# Nanobody edits against Sedimentisphaera thioredoxin-1

The target is thioredoxin-1 from Sedimentisphaera.

Target sequence: MNQESKATSIKELGSRIKNGTWLVMFAAEWSSPCMRQAEILEAVEDSLREMGLKTAQLSSENFPELAERWSILAYPTILIIRNGSVKCRLIGVQSAESIWKAADRINKKQN

Starting nanobody, numbered sequentially along the chain: EVQLVESGGGVVQPGGSLRLSCVASRISLKLYLVAWYRQTPGNQRDWLATISTDGITRYADSVKGRFTVSRDNAKNTVYLQMNSLRPEDTALYYCRDLDYGYWGQGTLVTVSS

Predicted structure:
């Protein structure tokens, strides 16, 4: 029951990120740097959504197989994924400007 | 403590213009991504515009072409130039430093004939 729920969630997330542009943050719970990164991401989220990006935050504890598949080696790590392909990887705590500029650069490419 | 203070709001007729200012104390806005928002009673704050430290801007579709965000780092100030104002632009306007997330108390803009 727990394995089926987790597998369904992993497969569902993987299916969703194959379409559109996503900003996905991998975080460790109870990590002060990850908590700060989450606050920054919340603040820029509206601007990212207007660019057409969707956002997600994944706990490393709940998604260890996905973290391995995407080569997540440190927390926090932000991936920008367009149509299932990783276009940008930001390792460590990122400023609002760093996140915003990475998203803007990728959004300016053709869909 | 960090403070962001918005000013420049007022009453204006449809088609008119206003320039809002956002002045910061205790932080240097030149180092941060800054955004403008507005809010009507009973609703969530709506994002309007964002300006980067080097002047790159993005706008919500509802204000694109009518509003321009700019900064004057010597005055530690970010501006929102609002042109071709419409009654639906009536709202309380806020700026926000997106790294620390501080909000001011806002400046009221009323567009009415």
């Amino acid at each position: 029951m727990n394995q089926e729920s987790k597998a369904t969630s992993i497969k569902e997330l993987g299916s969703r990120i194959k379409n559109g542009t996503w900003l996905v943050m991998f975080a460790a719970e109870w990590s002060s740097p990850c908590m700060r990164q989450a606050e920054i991401l919340e603040a820029v989220e509206d601007s990212l959504r207007e660019m057409g990006l969707k956002t997600a935050q994944l706990s490393s504890e709940n998604f260890p197989e996905l973290a391995e598949r995407w080569s997540i080696l440190a927390y926090p790590t932000i991936l920008i994924i367009r149509n299932g392909s990783v276009k940008c990887r930001l390792i460590g705590v990122q400023s609002a400007e760093s996140i915003w500029k990475a998203a803007d650069r990728i959004n300016k490419k053709q869909n | 403590e960090v403070q962001l203070v918005e000013s420049g709001g007022g009453v204006v007729q449809p088609g008119g213009s206003l320039r809002l200012s956002c002045v910061a104390s205790r932080i240097s806005l030149k180092l941060y991504l800054v955004a403008w928002y507005r809010q009507t009673p009973g609703n969530q704050r709506d994002w309007l515009a964002t300006i980067s430290t080097d002047g790159i801007t993005r706008y919500a579709d509802s204000v694109k072409g009518r509003f321009t965000v700019s900064r004057d780092n010597a005055k530690n100030t970010v501006y929102l130039q609002m042109n071709s104002l419409r009654p639906e632009d009536t709202a309380l306007y806020y700026c926000r430093d997106l790294d620390y997330g501080y909000w001011g108390q806002g400046t009221l803009v009323t567009v009415s004939s």

All structures, and all judgments of whether an edit strengthens, weakens or preserves binding, are computed rather than measured.

Candidate 1. The starting design is the current lead, and two edits are made in its CDR2: Asp54 to Ser and Arg58 to Gly. Asp54 forms a salt bridge with target Lys101 but lies near the like-charged Glu97. Arg58 rests against target Met51 and Trp100 and pairs with Asp104. Following these edits, predicted binding is greatly reduced. No reliable complex emerges, perhaps because two salt bridges and a long side chain's contact surface disappear together.

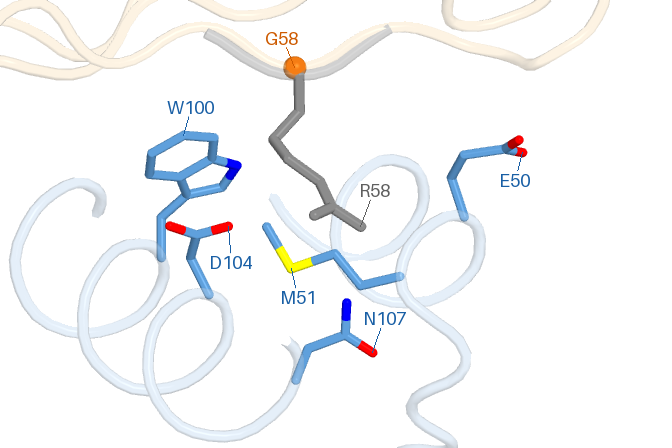
Arg58 to Gly, overlaid on the earlier pose near target Met51, Trp100 and Asp104, with the old side chain gray, the new one orange and target residues blue. Only one of the repeated predictions is pictured each time, with dashes for its possible hydrogen bonds; the text follows the consensus of the predictions, so the two can differ.

Candidate 2. Arg58 to Lys alters only the residue touching target Met51, Trp100 and Asp104. The modelled interaction is essentially undisturbed by this edit, and the lead is unchanged. Lysine keeps all these contacts, including the salt bridge, probably because it too carries a positive charge on a long aliphatic stem.

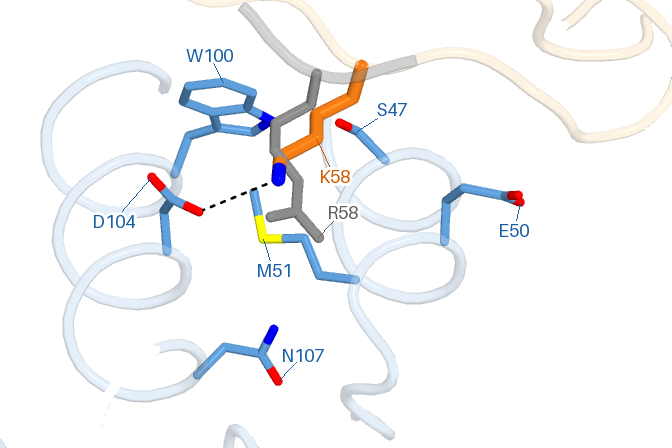
Arg58 to Lys, with target Met51, Trp100 and Asp104.

Candidate 3. Asp99 to Gly changes a CDR3 residue that lies against target Ser95 and Ala96 and hydrogen-bonds to the Ala96 backbone. This variant is predicted to be a severely compromised binder. Its position on the target is uncertain. Glycine has no side chain to supply the hydrogen bond and may also loosen the loop.

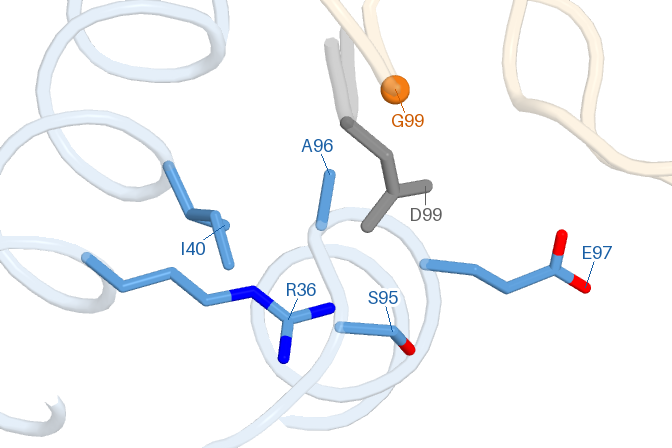
Asp99 to Gly, with target Arg36, Ser95 and Ala96.

Candidate 4. Ser52 to Trp in CDR2 accompanies Arg96 to Tyr in CDR3. Ser52 touches target Trp100, and Arg96 touches target Ala43. Carrying both edits, the modelled complex appears far less stable than the current lead. No dependable binding mode is found. An indole may not fit where serine sat, but the Arg96 edit could equally be responsible.

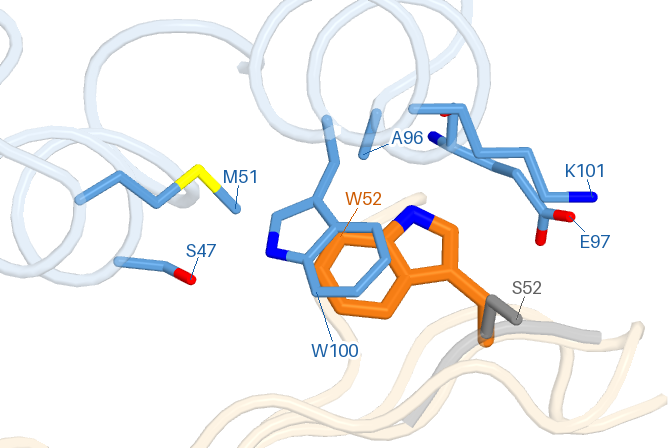
Ser52 to Trp, overlaid on the earlier pose near target Glu97, Trp100 and Lys101.

Candidate 5. Ser52 to Lys and Arg58 to His replace two binder residues that contact target Trp100, with Arg58 also reaching Met51 and Asp104. Under these edits, predicted affinity goes down sharply. The nanobody has no well-defined placement. Lysine might crowd the site or repel target Lys101, while histidine is shorter than arginine and mostly uncharged; their effects cannot be separated.

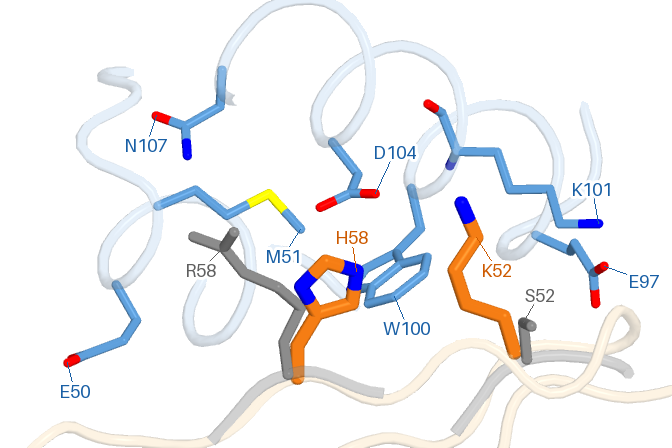
Ser52 to Lys and Arg58 to His, overlaid on the earlier pose near target Met51, Trp100, Lys101 and Asp104.

Candidate 6. Arg58 to Leu puts a branched hydrocarbon in place of the residue that meets target Met51 and Trp100 and bridges to Asp104. Following this edit, predicted binding is enhanced, and the candidate becomes the current lead. Leu58 settles against target Ser47, Glu50 and Met51. The salt bridge is evidently dispensable, and a compact nonpolar group probably suits the surface around Met51 better than a flexible charged one.

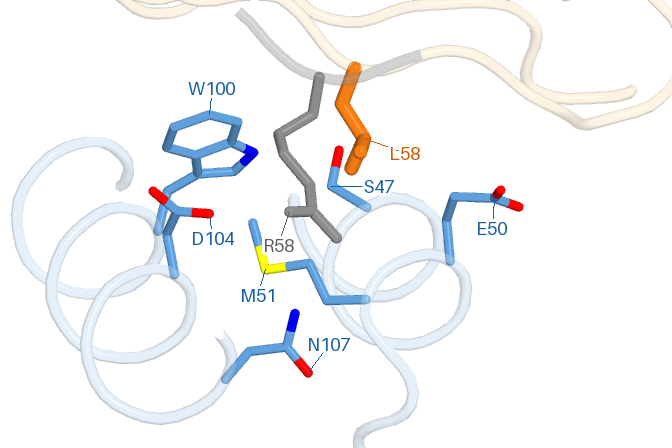
Arg58 to Leu, with target Ser47, Glu50, Met51 and Trp100.

Candidate 7. Thr50 to Trp and Ser52 to Arg enlarge two CDR2 residues of the Leu58 lead. Thr50 hydrogen-bonds to target Ser47, and Ser52 adjoins target Trp100. Due to this pair, the modelled interaction is badly undermined. No credible arrangement of the two proteins results. Loss of the threonine hydroxyl and crowding by either new side chain are plausible causes.

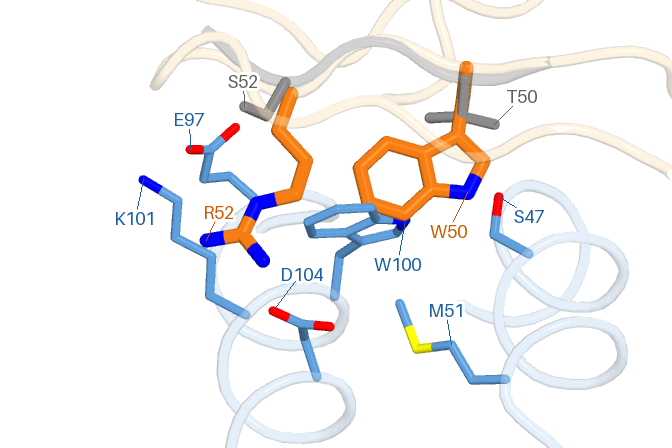
Thr50 to Trp and Ser52 to Arg, overlaid on the earlier pose near target Ser47, Met51 and Trp100.

Candidate 8. Ser52 to Tyr is combined with Tyr59 to Asn, also in CDR2. Ser52 contacts target Trp100, whereas Tyr59 only grazes target Glu50. This variant is expected to be a much poorer binder. Its docking is unresolved. Limited room at position 52 would explain this, although Tyr59 could also matter by supporting the nanobody's own structure.

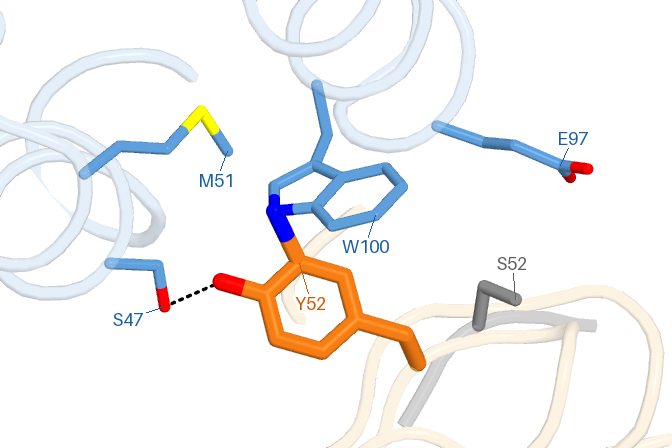
Ser52 to Tyr, with target Ser47, Glu97 and Trp100.

Candidate 9. Leu58 to His and Tyr59 to Ala change adjacent binder residues. Leu58 covers target Ser47, Glu50 and Met51, and Tyr59 brushes Glu50. Carrying these edits, the predicted complex appears much less stable than the current lead. His58 touches Met51 and Trp100 but gives up Ser47 and Glu50, while Ala59 remains marginal. The polar ring may fit worse than leucine, though removing the tyrosine may contribute.

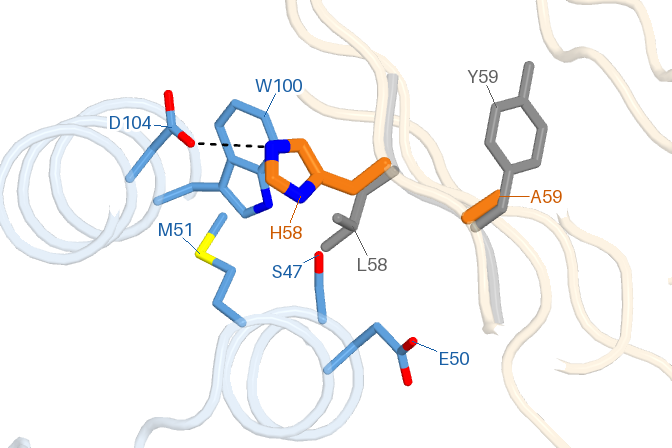
Leu58 to His and Tyr59 to Ala, with target Ser47, Glu50, Met51 and Trp100.

Candidate 10. Asp99 to Arg reverses a CDR3 charge. In the current lead, Asp99 contacts target Ser95 and Ala96, hydrogen-bonds to the Ala96 backbone and uses its own backbone to bond to target Arg36. Under this edit, computed affinity falls steeply. No trustworthy complex is obtained. Arginine probably cannot reproduce the short aspartate's hydrogen bond, and it brings positive charge near Arg36.

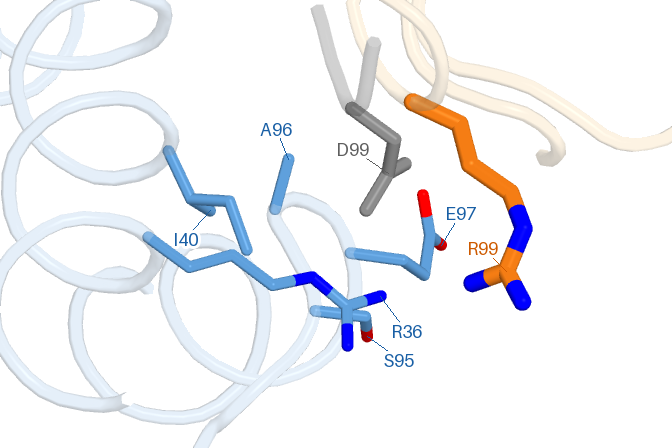
Asp99 to Arg, with target Arg36, Ser95 and Ala96.

Candidate 11. Asp99 to Trp places a large aromatic group at the binder position touching target Arg36, Ser95 and Ala96. Following this edit, predicted binding is strongly reduced. The model yields no settled orientation. Since glycine, arginine and tryptophan all lower the prediction, losing the aspartate is a likelier common cause than size or positive charge.

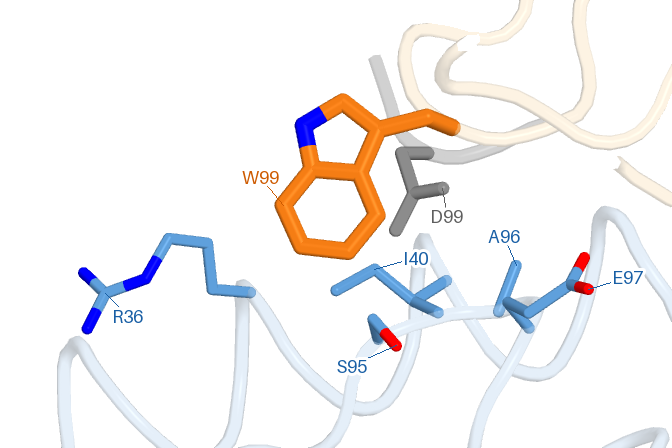
Asp99 to Trp, with target Arg36, Ile40, Ser95 and Ala96.

Candidate 12. Leu33 to Tyr alters the CDR1 residue nestled against target Ala96, Glu97 and Trp100. Due to this single edit, the predicted interaction is severely undermined. The binder cannot be placed with assurance. Leucine probably fits closely against the start of this target helix, where a longer, rigid ring with a polar tip is hard to accommodate.

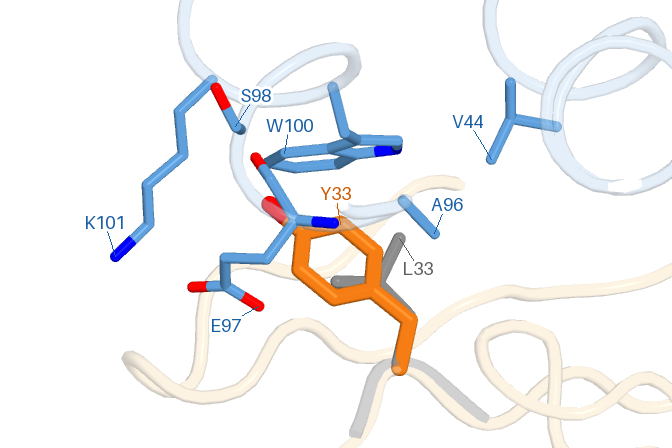
Leu33 to Tyr, overlaid on the earlier pose near target Ala96, Glu97 and Trp100.

Candidate 13. Val34 to Met in CDR1 is paired with Thr57 to Ser in CDR2. Neither original residue touches the target consistently. This variant is predicted to be an improved binder and becomes the current lead, with both edits carried forward. The new residues also make no lasting contact, so contacts do not explain the gain. An indirect effect on loop positioning is possible, and neither edit can be credited alone.

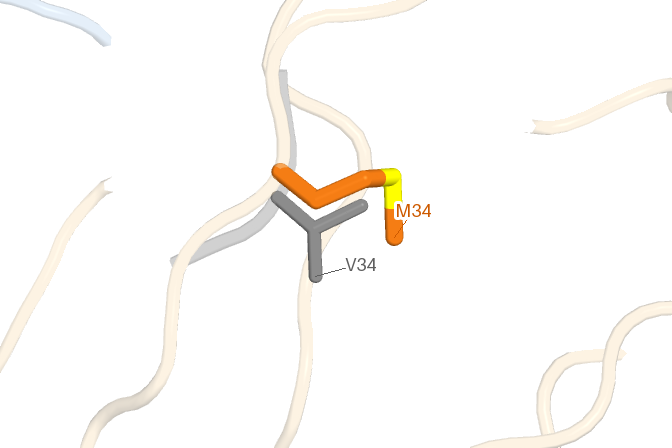
Val34 to Met, with no target residue close enough to be drawn.

Candidate 14. Ile56 to Leu swaps isomers at a CDR2 position resting on target Trp100. Carrying this edit, the modelled complex appears about as stable as the current lead, which is retained. Leu56 still meets Trp100, although binder Leu58 loses the contact it makes with that ring in the lead. Either aliphatic shape seems adequate here.

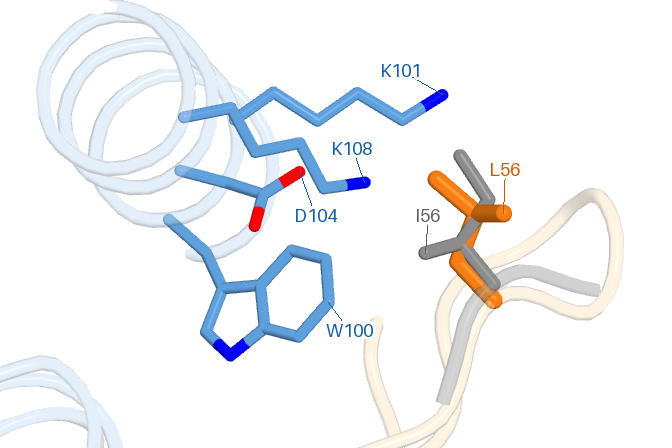
Ile56 to Leu, with target Trp100, Lys101 and Asp104.

Candidate 15. Leu31 to Tyr changes a CDR1 residue with no persistent partner on the target. Under this edit, predicted affinity holds roughly steady, and the edit is not kept. Tyr31 likewise stays clear of the target, which probably explains why a substitution that is costly at position 33 is tolerated here.

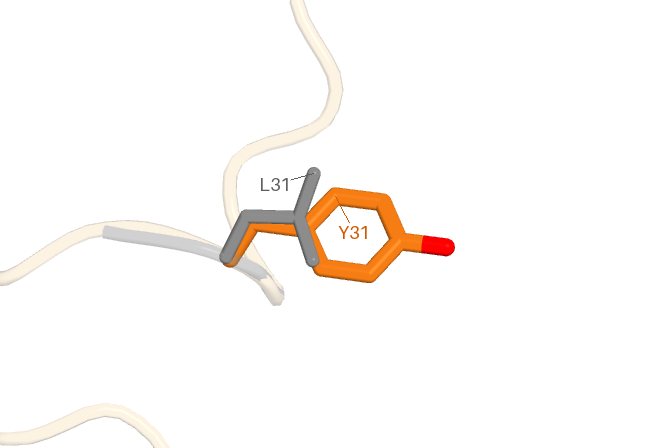
Leu31 to Tyr, with no target residue within drawing range.

Candidate 16. Ser52 to Ala accompanies Leu58 to Phe. In the current lead, Ser52 only skims target Glu97, Trp100 and Lys101, while Leu58 contacts Ser47, Glu50, Met51 and Trp100. Following these edits, predicted binding is greatly reduced. Ala52 sits against Glu97 and Trp100, and Phe58 keeps leucine's partners except Ser47. Binder Asp61 gains a backbone hydrogen bond to target Glu50, but binder Thr50 loses its bond to Ser47 and binder Lys64 its salt bridge with Glu50. This suggests a shifted interface, which either edit could cause.

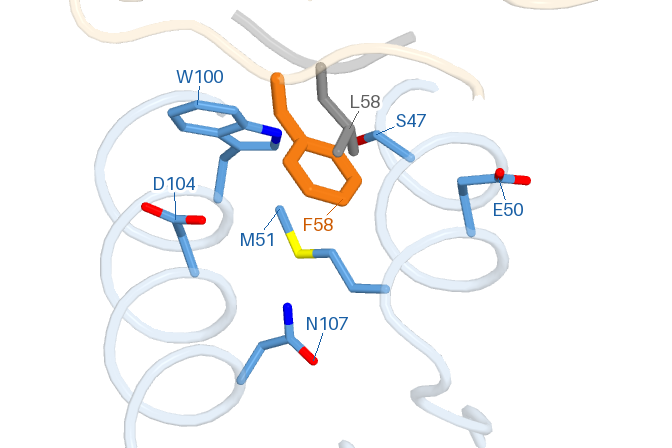
Leu58 to Phe, with target Ser47, Glu50, Met51 and Trp100.

Candidate 17. Asp99 to Tyr replaces the CDR3 residue that touches target Ser95 and hydrogen-bonds to Arg36 and Ala96. Due to this edit, the computed interaction is heavily undermined. No convincing bound structure is produced. Tyrosine can form hydrogen bonds, but its hydroxyl probably lies too far out to stand in for aspartate's carboxylate.

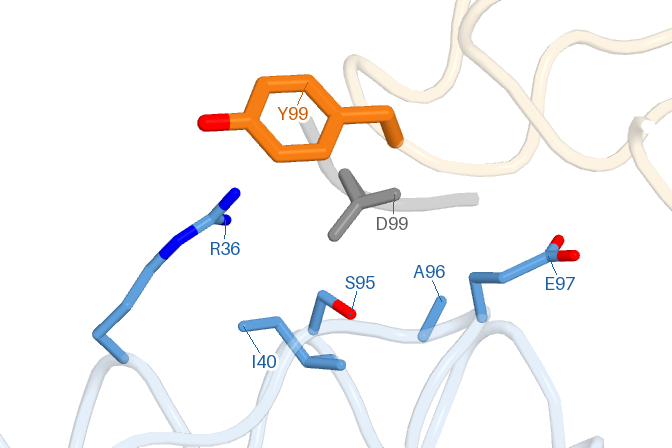
Asp99 to Tyr, with target Arg36, Ser95 and Ala96.

Candidate 18. Thr53 to Ser is combined with Ile56 to Leu in CDR2. Thr53 lies against target Glu97 and hydrogen-bonds to it through both backbone and side chain; Ile56 touches target Trp100. This variant is predicted to be roughly equivalent to the current lead and is not adopted. Ser53 keeps both hydrogen bonds but loses the close packing, so threonine's methyl group seems expendable. Leu56 retains Trp100, while binder Leu58 again loses it.

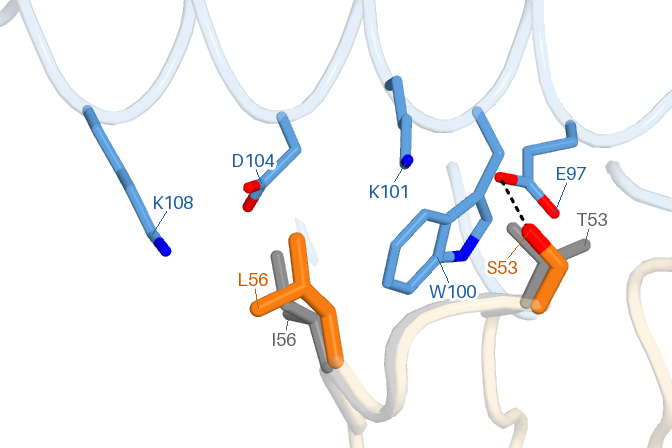
Thr53 to Ser and Ile56 to Leu, with target Glu97, Trp100 and Lys101.

Candidate 19. Ser52 to Gly in CDR2 accompanies Leu98 to Asn in CDR3. Ser52 lightly touches target Glu97, Trp100 and Lys101, and Leu98 rests on target Ala43 and Val44. Carrying both edits, the modelled complex appears far less stable than the current lead. Its geometry cannot be established. Asparagine is a poor chemical match for that nonpolar patch, and glycine may loosen CDR2; either could account for the loss.

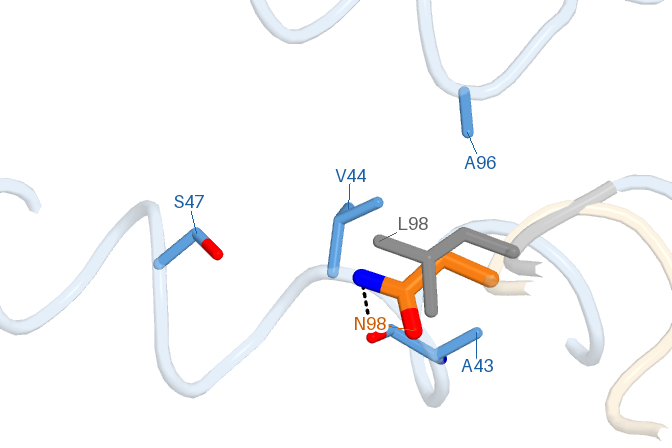
Leu98 to Asn, with target Ala43, Val44 and Ser47.

The best design overall is candidate 13, which differs from the start by Val34 to Met, Thr57 to Ser and Arg58 to Leu. It is predicted to bind far better than the starting nanobody, and its interface is modelled with confidence.

Final sequence: EVQLVESGGGVVQPGGSLRLSCVASRISLKLYLMAWYRQTPGNQRDWLATISTDGISLYADSVKGRFTVSRDNAKNTVYLQMNSLRPEDTALYYCRDLDYGYWGQGTLVTVSS

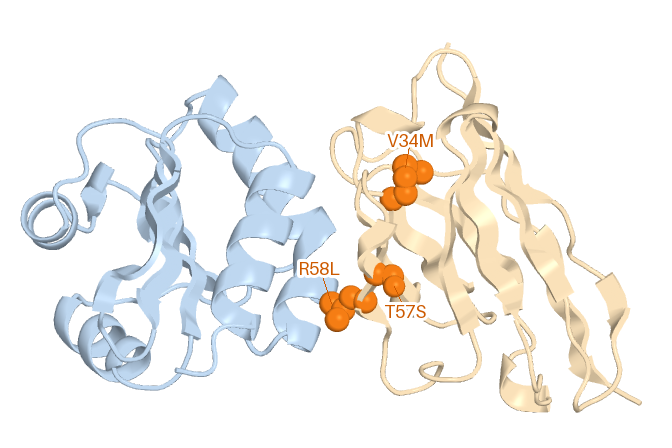
The whole final complex, with the target pale blue, the binder pale orange and the side chains that differ from the start shown as orange spheres.

Against this target, the predictions favor aliphatic side chains on a largely helical surface. Binder Leu33, Ile56 and Leu58 gather around target Trp100, with Leu58 extending to Met51, and Leu98 covers target Ala43 and Val44. Leucine is preferred to arginine at position 58, even at the cost of a salt bridge, while position 56 accepts isoleucine or leucine. Met34 and Ser57 are favored as a pair, without direct contact.

Short polar residues appear to hold this arrangement in place. The predictions favor aspartate at binder position 99, beside the target Ala96 backbone, and either threonine or serine at position 53, facing target Glu97. The best design also keeps Thr50 bonded to target Ser47 and Asp54 paired with target Lys101. From the framework, Tyr37 bonds to the target Ala43 backbone, Trp47 lies against target Asp46, Ser47 and Glu50, and Lys64 pairs with Glu50. None of these supporting residues is tested alone.

The clearest edits to avoid are replacing Asp99 and putting tyrosine at position 33. Every candidate that changes Ser52, or places a ring at position 58, also has much weaker predicted binding. Each of those carries a second edit, so keeping Ser52 and avoiding rings at position 58 are prudent but less certain choices.